# Reading the interface between a minibinder and a universal stress protein

The target is a universal stress protein from Actinomycetes, or possibly one domain of it. Its site comprises a largely hydrophobic strand and the surrounding helices and loops.

Target sequence: MNKIIVGVDGSDGGRRALRWAIREAADTGVSVEAVTAWHWAGVQDMTVPVTGPDEQRTLAERGQSRDIAAIRAELDDAVPVTRVLVRGVPAEVLADAARGARLLVLGSHGHGRLHHAVLGSVAEECVRLAACPVVIVPVPHAKPFATSGEAIATTG

Starting binder sequence: MSENIERAIELAWRLMRLRKRLREEHGINAPNNVVLVVNEDGEDVDVDQGEVDFLEAQIEDEELRREYEEIVSELRRVPLISFLLAFRR

Folding the sequences together gives this model.
């Protein structure tokens, strides 16, 4: 199958992964499938109010559509992007979507730390489950130039 | 650039297929996946995990071990792309 699966979750990492996947697909003539998993467990963060499944789906759909529209506008590229929204556990959704795919593209969480065990739980499970190679697109590293006053800052 | 990532993807697939053979034909508990880390800053990123080394020692068949070493060596040579060869099962 000549497709790239990219995980899109509304984060900066997801947007970087999407941008990378579209650029790569343009070079090789493969398709891109942007996959967003949504779920309704009621307990994602003990401080977050419980919302209904229709609202959770709508939030995921809006975030996905916004990210795809923005990245396509940025790249001005005719690469087809299929939008997929699936209810389920993120890693399982992504691994299932990646079945038969050329590769699965994911962003790193937060600060682009990719030394031992800092992939984030979804990425680690995808690596275990997926039947194709996984590409990680890190957040542009927050290693400042090695100057005096060197401070490793992951500022937003 | 794109040529580098295409080479890395091909090598990753070859390695995954070889690991599948190791599991199915030789009973070796090999990791399922290969992770590629793309570095767009133009800097070499060394994210090798030492866990790759212990897998090579488990391969007793000389031809398979040589094939495994060749693929890993070629992956290390791909510019601007780092890789992670193992996650614990």

The 89-residue binder lays its first strand along target V134 to I136, while its first helix rests against target W20, L103 and P133. All structures and changes in binding come from computation, not measurement. Each candidate is compared with its parent, the best design so far. Edited residues always belong to the binder.

## 1. E6Q+N32R

Problem: Helix residue E6 forms a salt bridge with target R102 and lies by target E24 and T28. Strand residue N32 hydrogen-bonds to the backbone of target R128. Is E6Q+N32R predicted to hold on as well as the parent?

Solution: Yes, about as well, and the parent stays. Q6 keeps only target T28, and R32 finds no steady partner. Relief of repulsion from target E24 may offset the lost bonds.

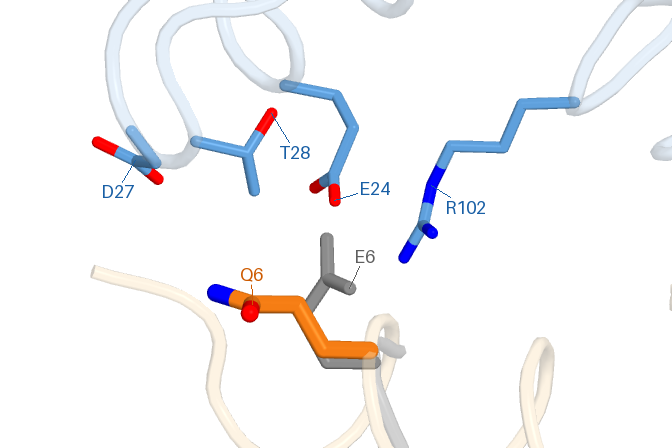
E6Q near target E24, D27, T28 and R102, with the old side chain gray, the new one orange and target residues blue. Throughout, dashed lines are the polar contacts of just the one model drawn; the text follows the consensus of the predictions, so the two can differ.

## 2. E6L+E43D

Problem: E6 pairs with target R102, while loop residue E43 has no lasting contact. Predict the direction in which E6L+E43D shifts affinity.

Solution: Neither direction; predicted affinity is about unchanged, and the edits are dropped. L6 only grazes target R102, and binder M1 and S2 pick up target E24. The salt bridge seems replaceable.

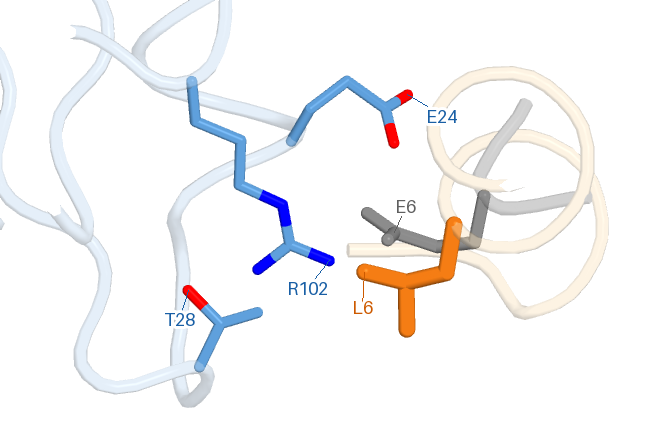
E6L beside target E24, T28 and R102.

## 3. D41E+L84F

Problem: Neither D41, in a loop, nor L84, in the second strand, steadily touches the target. Classify the predicted effect of D41E+L84F on affinity: enhancing, neutral or detrimental?

Solution: Enhancing, in the model, so this candidate becomes the parent. F84 brushes target L119, while E41 remains free. A hydrogen bond to target V134 passes from binder V34 to N33. The larger hydrophobic ring may help, but such light contact hardly explains the gain.

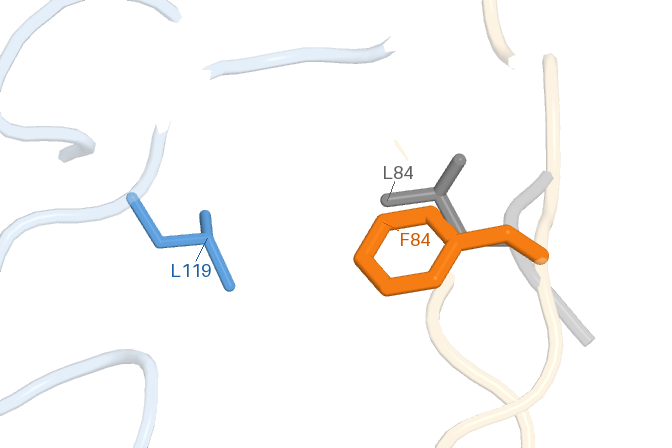
L84F beside target L119.

## 4. E6Y+V35Y+A86I

Problem: E6 pairs with target R102, first-strand V35 rests on target V127 and I136, and second-strand A86 meets target V127. Give a verdict on E6Y+V35Y+A86I: tighter, looser or the same predicted binding?

Solution: Looser, by prediction, and the parent stays. Y6 loses the salt bridge. Y35 and I86 both reach target L119, but binder N32 and N33 lose bonds to the target backbone. Added bulk may pry that end of the strand away.

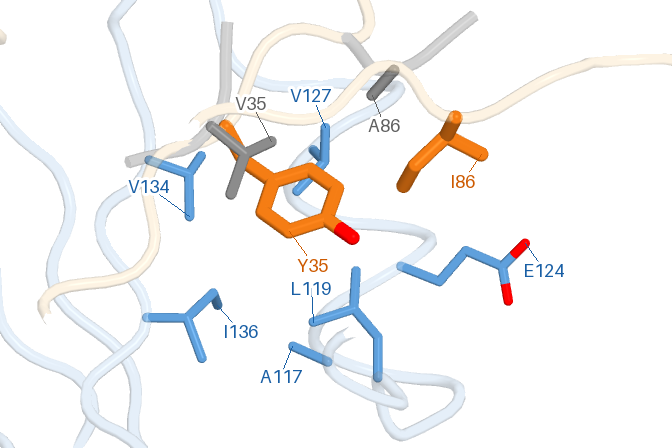
V35Y+A86I among target L119, E124, V127, V134 and I136.

## 5. I5M+N32R

Problem: Helix residue I5 leans on target W20, and N32 bonds to target R128. Would I5M+N32R be expected to compromise the binder's hold?

Solution: Yes, a weaker hold is expected, so neither edit is kept. M5 adds contact with target E24, but R32 merely skims target R128. The lost hydrogen bond or the greater flexibility of methionine could be responsible.

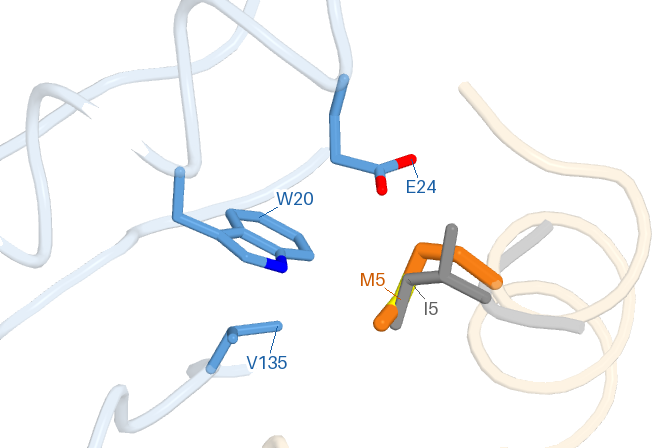
I5M near target W20, E24 and V135.

## 6. L36M+D46H+D48N

Problem: Strand residue L36 pairs with the backbone of target V134 and I136 and touches target V135. Loop residues D46 and D48 lightly meet the target loop around H115. Is L36M+D46H+D48N predicted to hold on as well as before?

Solution: No, the modelled hold weakens, and the parent stays. M36 preserves its contacts, but H46 and N48 disengage and the binder shifts. Removing two negative charges near target R113 may matter.

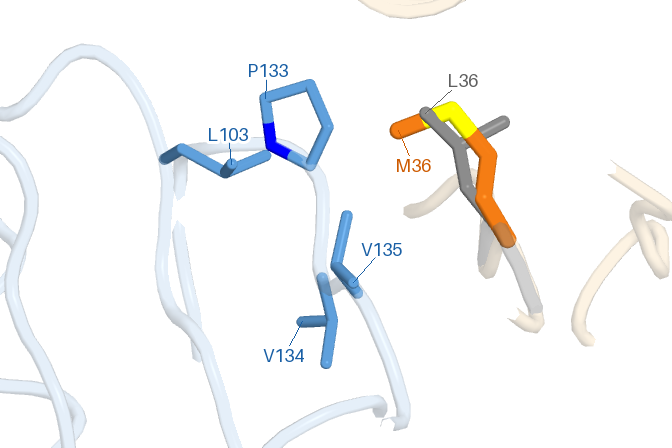
L36M among target L103, P133, V134 and V135.

## 7. S2D+E43K+A86R

Problem: Helix residue S2 sits against target D27, E43 grazes target H111, and A86 touches target V127. Predict which way S2D+E43K+A86R moves affinity.

Solution: Downward; computed affinity drops, and the edits are discarded. D2 scarcely meets target D27, plausibly because like charges repel. K43 has no partner and R86 retains target V127, while the binder shifts and loses hydrogen bonds from its N32 and N33.

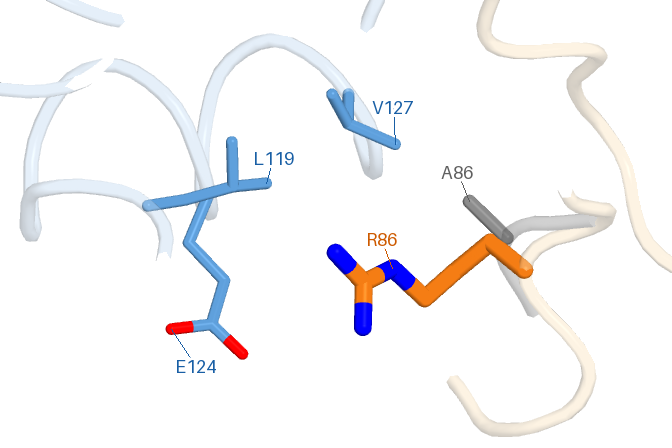
A86R near target L119, E124 and V127.

## 8. E6N+V37I+E43Y

Problem: E6 pairs with target R102, strand residue V37 rests on target P138, and E43 skims target H111. Is the predicted effect of E6N+V37I+E43Y enhancing, neutral or detrimental?

Solution: Detrimental, as modelled, so the parent stands. N6 hydrogen-bonds to target R102, I37 adds target V118, and Y43 meets target P140. However, the binder moves and its V38 leaves target V137, which may outweigh these additions.

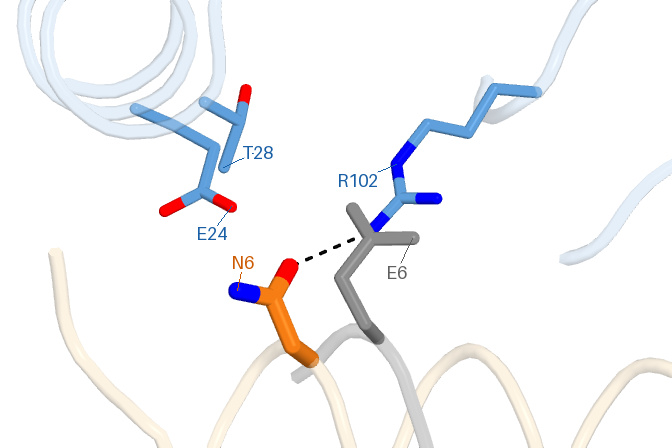
E6N beside target E24, T28 and R102.

## 9. E40Q+D46A

Problem: Loop residue E40 forms a salt bridge with target R16, and D46 brushes target G112 to H116. Does E40Q+D46A give tighter, looser or the same predicted binding?

Solution: Looser, in the model, and neither edit is kept. Q40 makes only glancing contacts, including target R16, while A46 grazes target V118. Losing the charge pair is a plausible cause, though D46A may contribute.

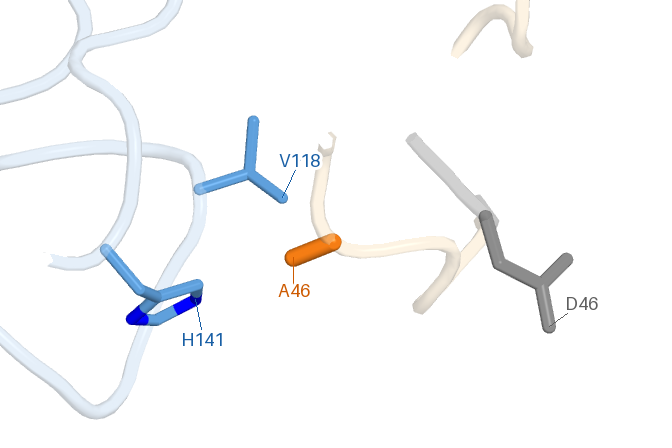
D46A near target V118 and H141, with the old binder laid onto the new pose.

## 10. D48K+R89Q

Problem: Loop residues D48 and R89 lightly touch target H115 and R128, respectively. Would D48K+R89Q be expected to compromise the hold?

Solution: Yes, the predicted hold suffers, and the parent stays. Neither new side chain engages steadily, and binder A86 loses target V127. The old contacts are so faint that they explain little of the decline.

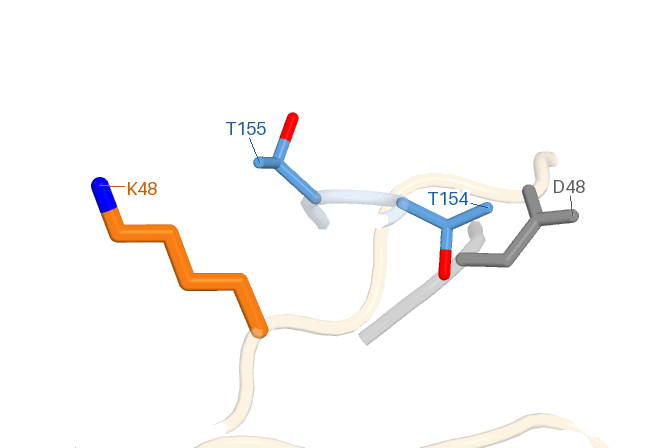
D48K with target T154 and T155, the old binder overlaid on the new pose.

## 11. V35F+V38F

Problem: V35 contacts target V127 and I136. Along the same strand, V38 nestles among target W20, V135 and V137 and pairs with the backbone of target I136. Is V35F+V38F predicted to hold on as well as the parent?

Solution: No, it is predicted to hold less well and is set aside. F35 adds target L119 and V134, but F38 keeps only target W20, losing its backbone bond as the binder shifts. The rings are probably too large for close strand pairing.

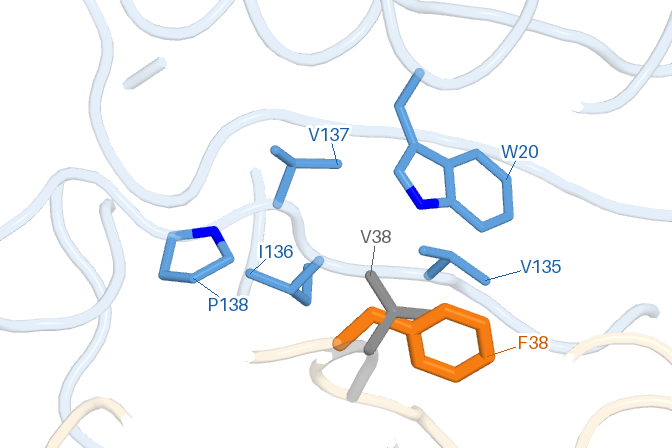
V38F among target W20, V135, I136, V137 and P138.

## 12. N32R+N33T+R88P

Problem: N32 bonds to the target backbone at R128, and its neighbour N33 does so at target A130, C132 and V134. Loop residue R88 grazes target R128. Predict the direction in which N32R+N33T+R88P shifts affinity.

Solution: Upward; predicted affinity rises, making this candidate the parent. R32 lies along target R128 to A130, bonding to the backbone of target L129 and A130. T33 touches target V127 and bonds to target C132, binder V34 pairs with target V134 again, and P88 still only grazes target R128.

N32R makes no such bonds in candidates 1 and 5, so its companions here may help position the arginine. No edit can take sole credit.

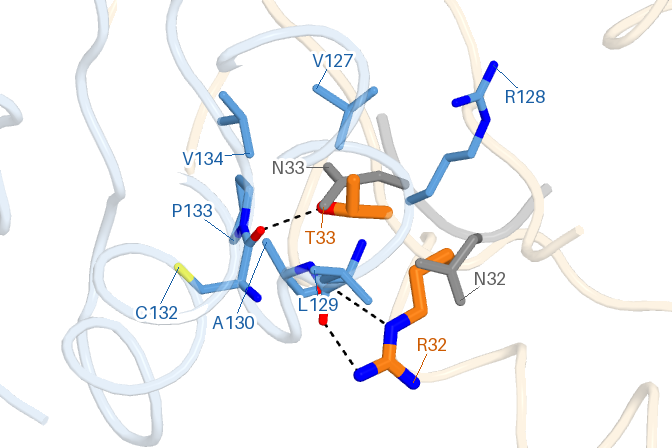
N32R+N33T alongside target V127, R128, L129, A130 and C132.

## 13. E6S+E43F+R89F

Problem: E6 pairs with target R102, E43 now hydrogen-bonds to target H141, and R89 lies against the like-charged target R128. Classify the predicted effect of E6S+E43F+R89F: enhancing, neutral or detrimental?

Solution: Detrimental, by prediction, so the parent stays. S6 and F89 make only faint contacts, and F43 trades the hydrogen bond for packing against target P138 and P140. Binder R32 also loses several contacts. The new hydrophobic contact apparently cannot repay these losses.

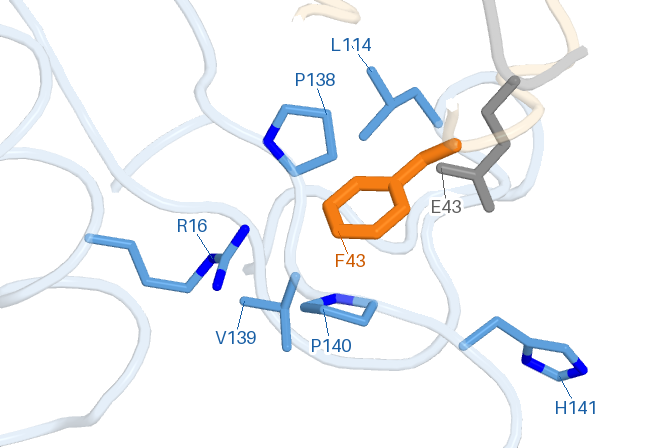
E43F near target P138, P140 and H141.

## 14. I9T+M16L

Problem: In the first helix, I9 touches target L103, and M16 spans target A131, C132 and P133. Give a verdict on I9T+M16L: tighter, looser or the same predicted binding?

Solution: Looser, as computed, and both edits are dropped. T9 touches target R102 and L103, L16 misses target A131, and binder R32 partly detaches. Threonine may be too polar here, or leucine too short.

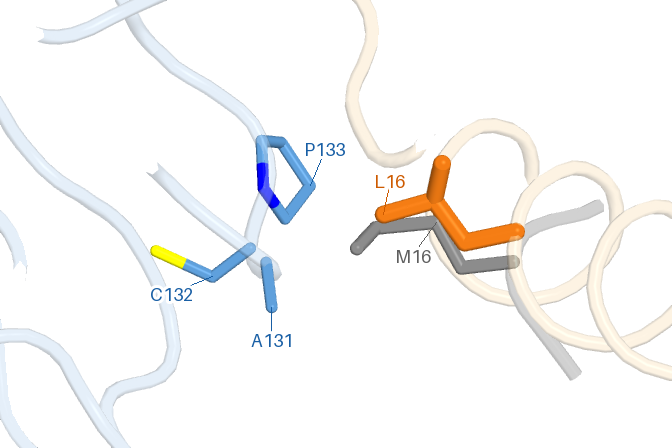
M16L beside target A131, C132 and P133.

## 15. I9M+M16Y

Problem: I9 again starts against target L103, and M16 against target A131 to P133. Would I9M+M16Y be expected to compromise the hold?

Solution: Yes, the predicted loss is large, and the parent stays. M9 retains target L103, while Y16 bonds to the backbone of target A131 but leaves target P133. Binder E6 loses its salt bridge, and binder R32 leaves target R128. A rigid ring may fit this loop poorly, though the contacts do not fully explain so large a drop.

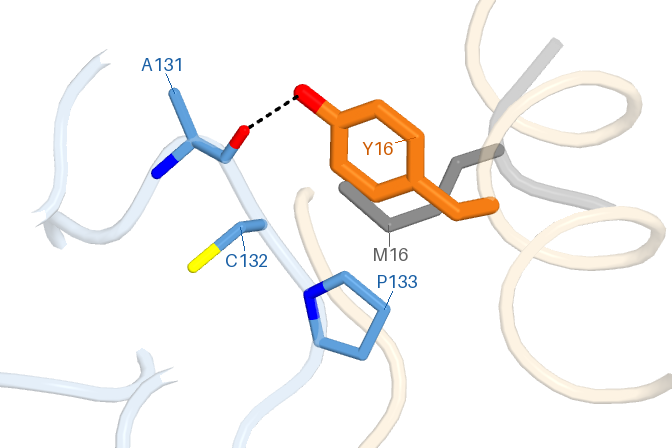
M16Y beside target A131, C132 and P133.

## 16. W13R+V37D+V38F

Problem: Helix residue W13 covers target R102, C132 and P133 and bonds to the backbone of target R102. V37 meets target P138, and V38 sits against target W20 and the target strand. Is W13R+V37D+V38F predicted to hold on as well as before?

Solution: No, it is predicted to hold far less well and is discarded. The binder cannot be placed reliably, so its new contacts are unknown. Putting charges at two hydrophobic positions probably hurts, and F38 may crowd the strand, as suspected in candidate 11.

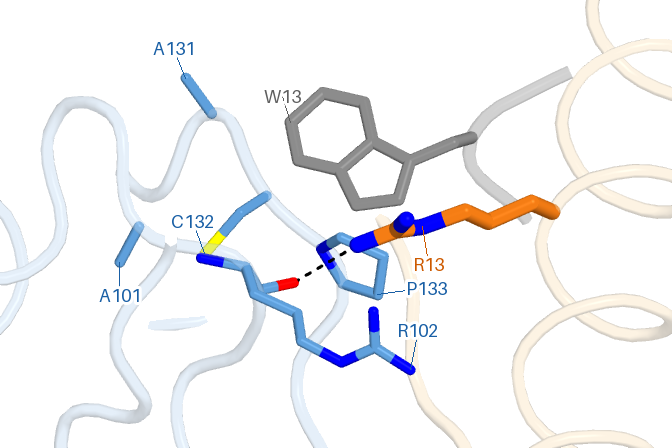
W13R with target R102, A131, C132 and P133.

## 17. R32P+L36V+E41D

Problem: R32 bonds to target L129 and A130, L36 rests on target V135, and E41 brushes target T154 to G156. Predict which way R32P+L36V+E41D moves affinity.

Solution: Downward; computed affinity falls sharply, and the parent stays. P32 touches only target R128, V36 keeps its backbone bonds but loses target V135, and D41 grazes target P140. Proline cannot donate hydrogen bonds and valine is shorter than leucine, so both may contribute.

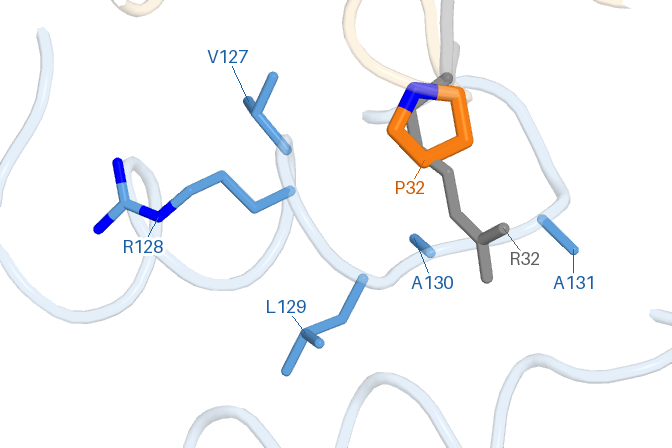
R32P alongside target R128, L129 and A130.

## What this target wants from a binder

The best design by prediction is candidate 12, which carries N32R+N33T+D41E+L84F+R88P relative to the start.

Final binder sequence: MSENIERAIELAWRLMRLRKRLREEHGINAPRTVVLVVNEEGEDVDVDQGEVDFLEAQIEDEELRREYEEIVSELRRVPLISFFLAFPR

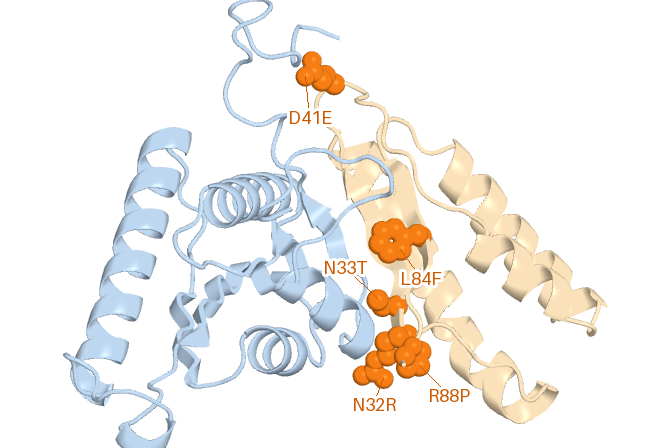
The final complex, with the target pale blue, the binder pale orange and side chains that differ from the start as orange spheres.

The predictions favor a binder strand whose V34, L36 and V38 pair with the backbone of target V134 and I136. Its side chains are aliphatic: compact valines at binder positions 35, 37 and 38, and a leucine at 36 that reaches target V135. Where the strand begins, the favored combination has R32 and T33 donating hydrogen bonds to the target backbone, accompanied by binder P88. Binder E41 and F84 are favored as a pair, for unclear reasons.

On the helix, the predictions favor keeping the hydrophobic face: I5 on target W20, I9 on target L103, and broad W13 and flexible M16 over target C132 and P133. The salt bridge from binder E6 appears less essential.

They disfavor candidates with aromatic rings at binder positions 35 or 38, charges at 13 and 37, proline at 32, leucine or tyrosine at 16, or loss of the acidic loop residues at 40, 43, 46 and 48. Because the edits come in groups, each of these preferences is an inference. Across the candidates, extra side-chain contact seldom improves predicted binding when it displaces the strand.